The target was a bacterial protein annotated as a LuxR family transcriptional regulator, possibly a single domain of it. Its binding site lay across several β-strands and their flanking loops, where aliphatic and aromatic side chains mixed with charged ones.

Target sequence: MKALLGTLLLAAAVPAAAGPAPASPLLGSWSVDLTRLPIPPEARPKSVTITYSDAGAGKWRADVVVMRPDGSKDHAESVYPLDGTSVPVTGNFEADTTAARLPEANVMIMALAKGGIPASTRIYAVAPDGKTMTETAVYFRDGQPVMRTNYFTRVK

The starting design was a helical minibinder of 65 residues: SMFEDFLEQLNPKERKKMKQVIEEVKEESGTDDEDEIMEEVIERLAKIDPNIAIKLSLIFLFYYP

The two are predicted to dock like this:
């Protein structure tokens, strides 16, 4: 009875971590800052939106939608665990597999590949304010590293 | 290559014109490095035909070798 009251007090203090894990600030929708793209305005897409969502069973879903100026869309999607296991990606014309890890709650690292050949590594980082995200793509061309960063603002 | 993938999307008349632009930029810059000359190529293509230039822009933004 006194041990049960101590257990009840402990149960009342059980952190929310005993329930669903806290959501990552990466989850939600992100729109690219078009004005910072390294291409002239007349050759830019109308929008680029990335959505990360919880797909259950420890997996995430990523949806990337590119809208062209004529209103047509390209849509890439994948469902992946966060343990680095390689899974298919559909609708991405440069990659057929992805693998991801979350080394920190606000940081995701993706490895993209096509036909078993590495394509790029993508690093997604959410700023402390939870409203901005960077995507840094890293790959090699002709033996030289290429590193490009795109900037996103949270939509939702 | 990104330029080869881009040119493959074009009909023969478009391909000839756009290939000429790419070759002119390579000669003027003194390099064949696609990442170094990409912005200049896209800028010139957009002045000729922005609907075609967008195709190269999307390859550049999302193409990873």
């Amino acid at each position: 009875m006194k041990a049960l009251l101590g257990t009840l007090l402990l149960a009342a203090a059980v952190p929310a971590a005993a329930g669903p894990a806290p959501a990552s600030p990466l989850l939600g929708s992100w729109s690219v800052d078009l004005t910072r793209l390294p291409i002239p305005p007349e050759a830019r897409p109308k929008s680029v939106t990335i959505t990360y969502s919880d797909a259950g069973a420890g997996k995430w879903r990523a949806d990337v939608v590119v809208m062209r100026p004529d209103g047509s869309k390209d849509h890439a999607e994948s469902v992946y665990p966060l343990d680095g296991t390689s899974v298919p990606v559909t609708g991405n014309f440069e990659a057929d597999t992805t693998a991801a890890r979350l080394p920190e709650a606000n940081v995701m690292i993706m490895a993209l590949a096509k036909g078993g050949i590495p394509a790029s590594t993508r690093i997604y980082a959410v700023a402390p304010d939870g409203k901005t995200m960077t995507e840094t793509a890293v790959y090699f061309r002709d033996g030289q590293p290429v590193m490009r960063t795109n900037y996103f603002t949270r939509v939702k | 290559s990104m330029f080869e993938d881009f040119l493959e999307q074009l009909n023969p008349k478009e391909r000839k014109k756009m290939k000429q632009v790419i070759e002119e930029v390579k000669e003027e810059s003194g390099t064949d490095d696609e990442d170094e000359i990409m912005e200049e190529v896209i800028e010139r293509l957009a002045k000729i035909d922005p609907n075609i230039a967008i195709k190269l822009s999307l390859i550049f933004l999302f193409y990873y070798p």

All structures and rankings here were computed, and none reflects a measured affinity. Each step was compared with the parent, the best design so far, and its substitutions were carried forward only if it ranked better.

## Step 1: Y64I/P65I

At the binder's C-terminus, Y64 had lain against target A119, S120 and R122, and P65 against Y139. Y64I/P65I ranked better and became the parent. In a shifted pose, I64 met target P38 and R148, and I65 met N150 and F152, while their backbones hydrogen-bonded to N150 and R122, respectively. Removing proline frees a backbone amide, which may have helped the tail settle.

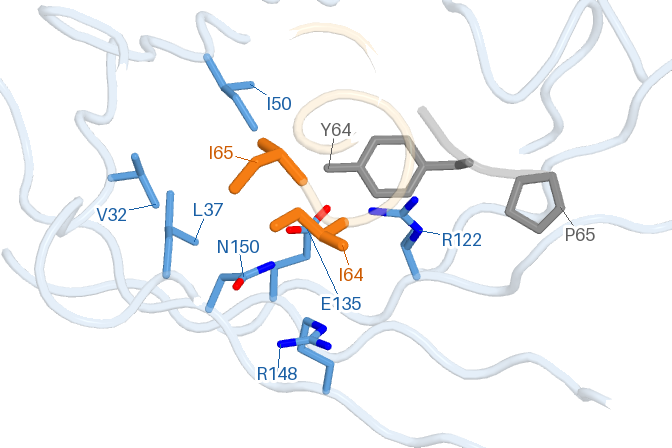
Y64I/P65I near target R122, R148 and N150, with the old binder laid onto the new pose (old side chains gray, new orange, target residues blue). In every panel, a dashed line is a polar contact in that particular model; only those that persist from model to model count as bonds in the text.

## Step 2: I59V/F62M

In helix 4, I59 touched target F93, and F62 spanned V66, D74, A76, N92 and F93. I59V/F62M ranked far worse. Both replacements reached only F93, suggesting that flexible methionine could not cover the surface occupied by the ring.

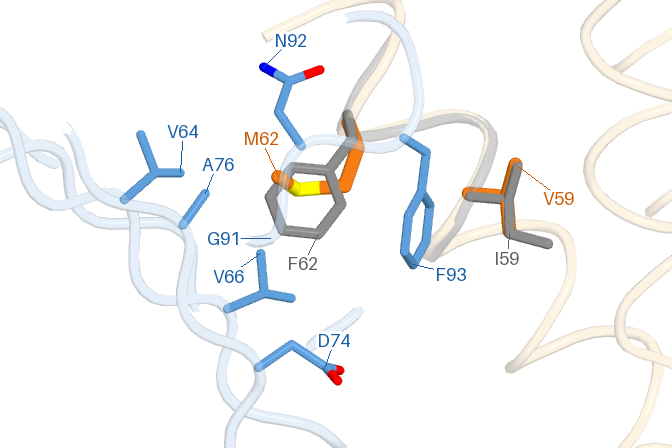
I59V/F62M beside target V66, D74, A76 and F93.

## Step 3: D5E/L61I

Binder D5, in helix 1, formed a salt bridge with target K114, while L61 sat among I39, P45 and V48. D5E/L61I was superior by the score and was kept. E5 preserved the bridge, and I61 added target V66, perhaps because its branching suited this hydrophobic patch.

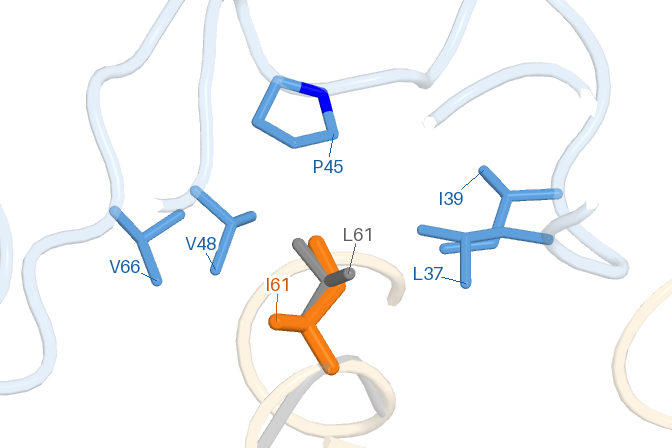
L61I among target I39, P45, V48 and V66.

## Step 4: I61A/F62Y/I65V

I61A/F62Y/I65V altered three residues facing the strands: I61 by target V48 and V66, F62 by V64 and F93, and I65 by V32 and F152. The variant ranked far worse. No reliable pose emerged, so lost hydrophobic bulk and a poorly accommodated hydroxyl remained only possible explanations.

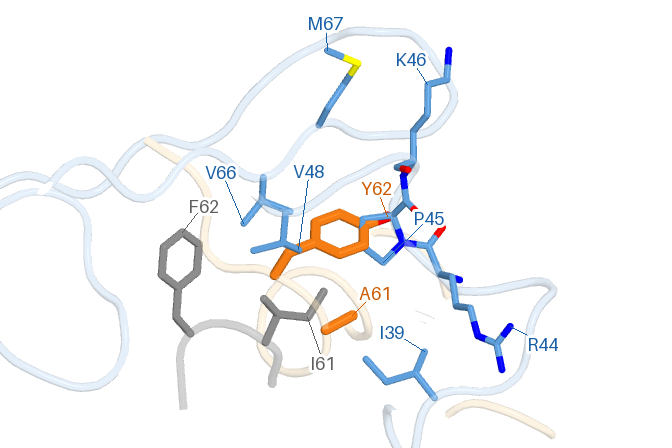
I61A/F62Y laid onto the parent's pose, near target I39, P45, V48 and V66.

## Step 5: D33E/I65A

Binder loop residue D33 paired with target R141, and I65 nestled against V32, L37, V48 and F152. D33E/I65A was greatly inferior by the score. The pose moved, E33 lacked the salt bridge, and A65 merely grazed another patch. Alanine was probably too small to anchor the tail.

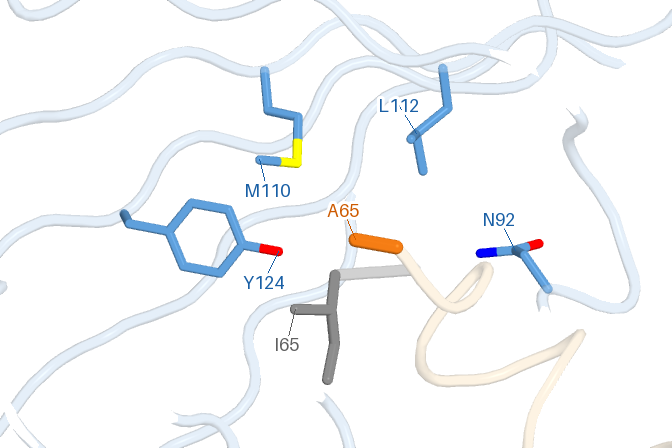
I65A near target N92, M110 and L112, with the old binder laid onto the new pose.

## Step 6: S57N/F60Y

Binder S57 touched target I39 and hydrogen-bonded to the A43 backbone, while F60 covered P38 and I39. With S57N/F60Y, the design ranked far worse. It could not be placed confidently, though either larger side chain might have crowded this target loop.

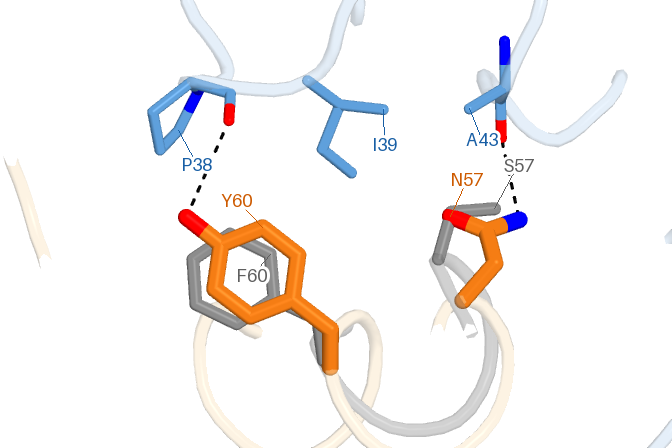
S57N/F60Y beside target P38, I39 and A43.

## Step 7: E36D/I65Y

E36, in helix 3, only brushed target R141, whereas I65 occupied the pocket around V32 and F152. E36D/I65Y ranked far worse. D36 had no stable partner, and in an altered pose Y65 lay by target R68, D74 and G91. Tyrosine seemed too bulky for the original pocket.

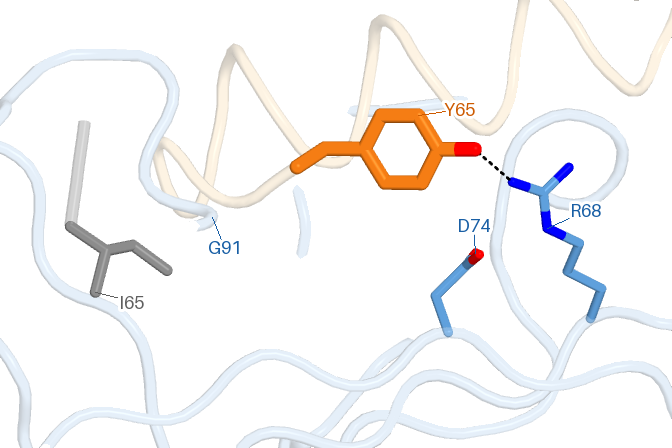
I65Y near target R68, D74 and G91, with the old binder laid onto the new pose.

## Step 8: D33E/P50K/L58T

Binder D33 bridged to target R141, P50 skimmed E42, and L58 rested on V66 and R68. D33E/P50K/L58T ranked better and became the parent. T58 retained V66, reached D74 and hydrogen-bonded to R68, while K50 settled against E42. E33 still touched R141 but without the bridge. Threonine plausibly suited this partly polar edge, although its contribution was not isolated.

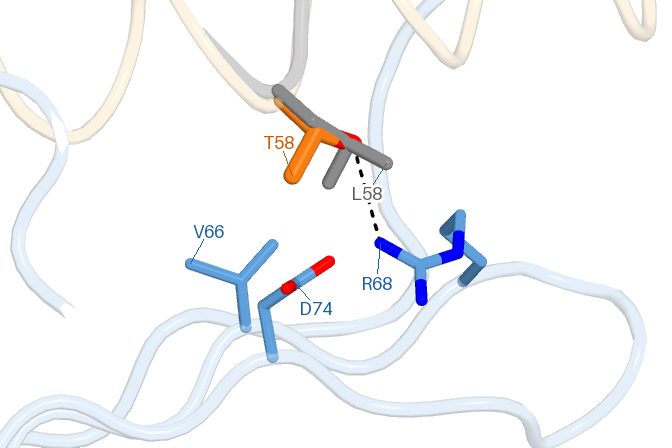
L58T beside target V66, R68 and D74.

## Step 9: D35H/I54E/I64K

Binder D35 bonded to target Y139 and R141, I54 touched A43, R68 and P69, and I64 lay on P38 and R148. D35H/I54E/I64K was inferior by the score. E54 kept the same neighbours, but H35 lost the R141 salt bridge, and K64 left P38 and brought positive charge near R148. Poorer charge matching was a likely cause.

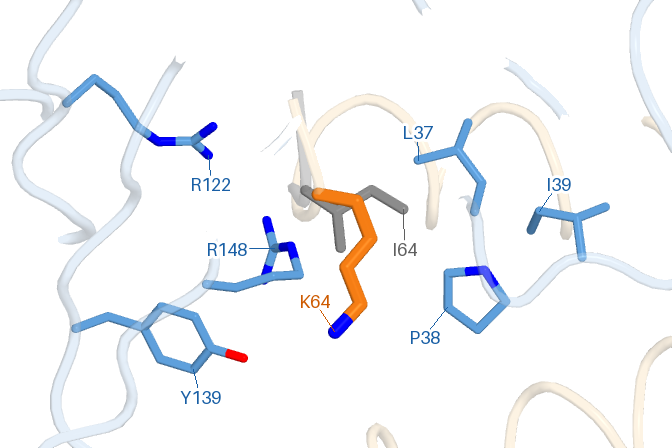
I64K near target P38, R122 and R148.

## Step 10: A53L/S57M

Binder A53 lightly touched target A43, whose backbone was hydrogen-bonded to S57. Enlarging both through A53L/S57M gave a far worse ranking. Both new side chains contacted A43, but the hydrogen bond disappeared, and added nonpolar bulk apparently could not replace it.

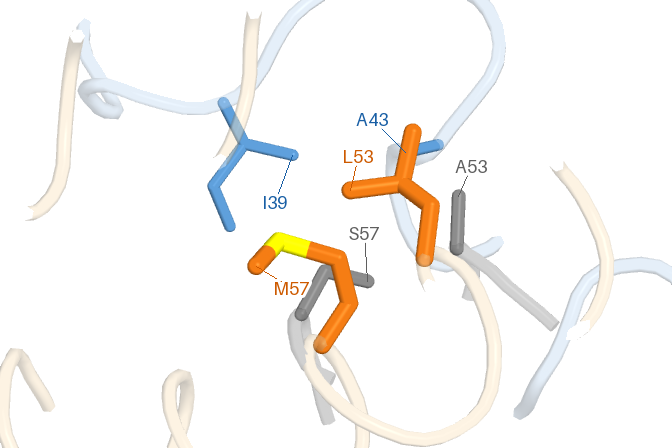
A53L/S57M against target I39 and A43.

## Step 11: E39M/S57A

Binder E39 lay across target P38 and P40, and S57 against I39 and A43. E39M/S57A ranked worse. M39 kept only P38, while A57 preserved the packing without the hydrogen bond, again suggesting a role for the serine hydroxyl.

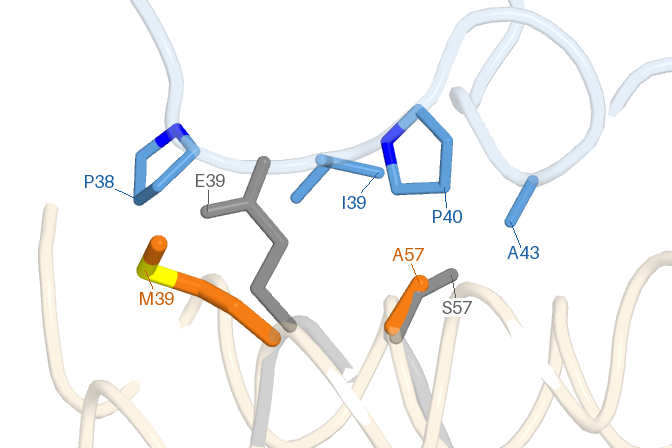
E39M/S57A along target P38, I39, P40 and A43.

## Step 12: D35E/K50I

Binder D35 engaged target Y139 and R141, and K50 touched E42. D35E/K50I left the ranking essentially unchanged and was not kept. E35 added a salt bridge to target R148 and the new isoleucine reached A43, but binder T58 lost its hydrogen bond to R68. These gains and losses may have cancelled.

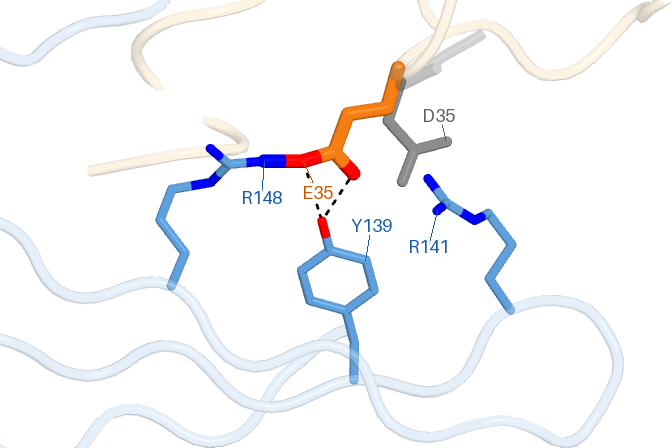
D35E beside target Y139, R141 and R148.

## Step 13: E33I/E36D

Binder E33 and E36 both rested on target R141, with E33 also near the like-charged D142. E33I/E36D ranked about level, so the parent stayed. I33 removed that charge pairing and D36 bridged to R141, suggesting that such local charge adjustments mattered little.

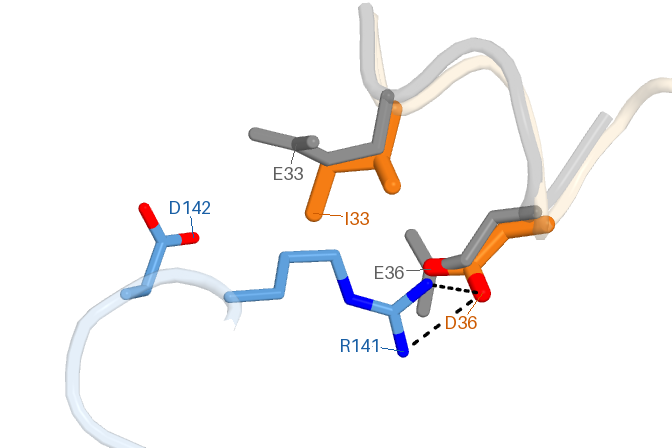
E33I/E36D near target R141 and D142.

## Step 14: A53I/F62I/I65L

Binder A53 grazed target A43, F62 lay among V64, V66 and F93, and I65 filled its pocket, now including target I50. A53I/F62I/I65L ranked far worse. Without a dependable pose, contacts could not explain the result.

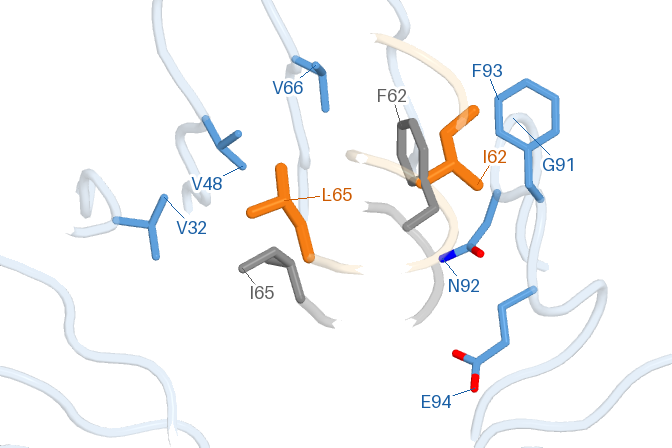
F62I/I65L laid onto the parent's pose, near target V32, V48, V66 and F93.

## Step 15: Q9V/I59F/I65H

Target F93 was touched faintly by binder Q9 and more fully by I59, while I65 held the terminal pocket. Q9V/I59F/I65H proved far inferior by the score. V9 and F59 both met F93, but the binder shifted and H65 lay on target E94. The more polar histidine probably suited the pocket poorly.

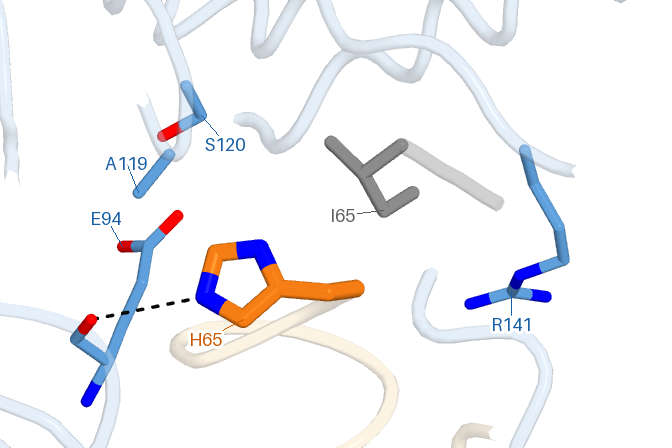
I65H near target E94, A119 and S120, with the old binder laid onto the new pose.

## Step 16: Y63I/I65L

Binder Y63 lay on target F93 and E94 and hydrogen-bonded to the F93 backbone, while I65 sat in its pocket with its backbone bonded to R122. Y63I/I65L ranked far worse. I63 lost F93 entirely, and L65 lost L37, I50 and the R122 bond. Side-chain shape and hydrogen bonding thus appeared to matter beyond hydrophobicity alone.

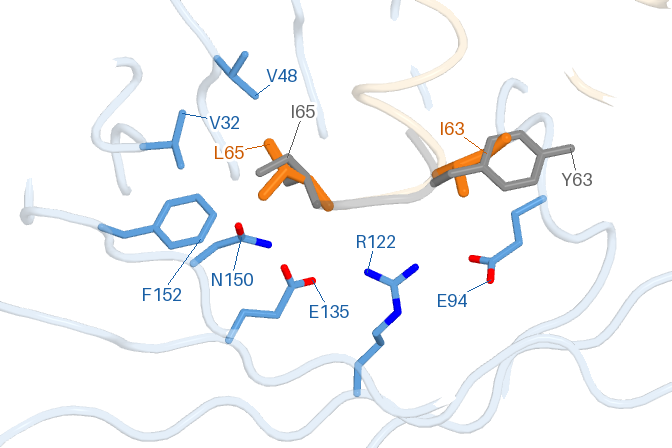
Y63I/I65L among target V32, E94, R122 and F152.

## Step 17: D35Q/E39K

Binder D35 paired with target R141 and bonded to Y139, while E39 covered P38 and P40. The ranking was worse for D35Q/E39K. Q35 hydrogen-bonded to Y139 and R148 but formed no salt bridge, and K39 lost P40. As with H35, the missing negative charge may have been costly.

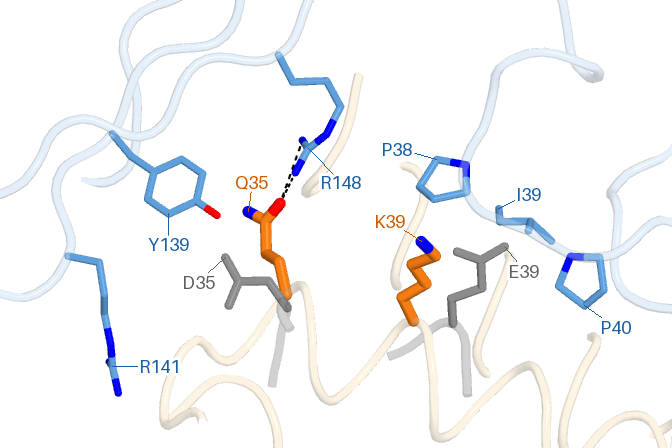
D35Q/E39K near target P38, P40, Y139, R141 and R148.

## Step 18: F62V/I64E

Binder F62 spread between the target's strands and F93, and I64 touched P38 and R148. F62V/I64E ranked far worse. E64 gained a salt bridge to R148, but V62 scarcely reached V66 and G91. Losing the ring probably outweighed any electrostatic gain.

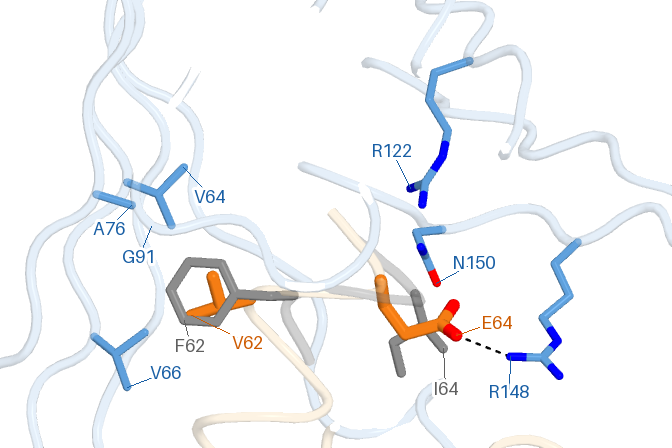
F62V/I64E near target V66, G91, R122 and R148.

## Step 19: E36D/F62T/I65V

Binder E36 rested on target R141, F62 on the patch around V66 and F93, and I65 in the terminal pocket. E36D/F62T/I65V was inferior by the score. D36 bridged to R141, but T62 retained only F93, and V65 only V48 and F152. Reduced packing was the likely cost, though the contacts did not explain why the decline was milder than in other variants at these two anchors.

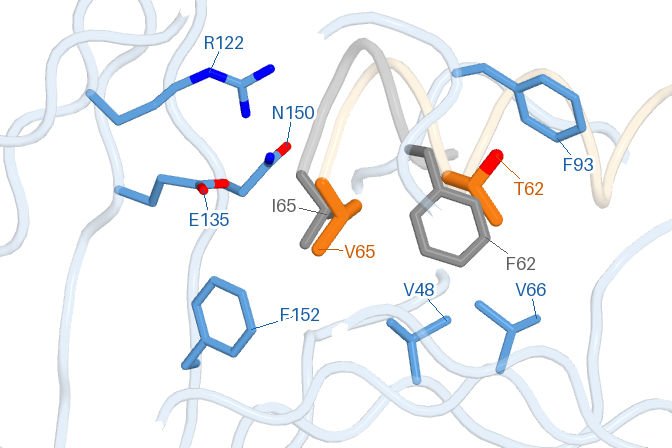
F62T/I65V among target V48, V66, F93 and F152.

## The resulting interface

The best design came from step 8 and carried D5E/D33E/P50K/L58T/L61I/Y64I/P65I. It ranked far better than the start, and its interface was confidently predicted.

Final sequence: SMFEEFLEQLNPKERKKMKQVIEEVKEESGTDEEDEIMEEVIERLAKIDKNIAIKLSTIFIFYII

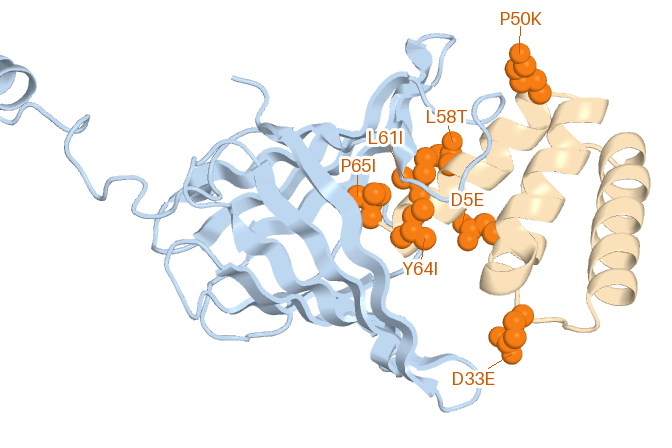
The final complex, with the target pale blue, the binder pale orange and side chains differing from the start as orange spheres.

Because substitutions always came in groups, preferences at single positions were inferred. The predictions favored an interface carried by binder helix 4 and its tail, with isoleucine at 61 against target I39, P45, V48 and V66, phenylalanine at 62 between V64, V66 and F93, and isoleucine at 65 among V32, L37, V48, I50 and F152. Binder F60, Y63 and I64 extended this packing, and the last three residues made backbone hydrogen bonds to target R122 and N150.

Around this core, the predictions favored small hydroxyl-bearing residues, serine at 57 for the target A43 backbone and threonine at 58 for R68, together with an acid at 35 facing Y139 and R141. Binder positions 33, 36 and 50 were more tolerant. The rankings argued against replacing F62 or I65, even with similar side chains, exchanging S57, removing the charge at 35, or placing lysine beside target R148.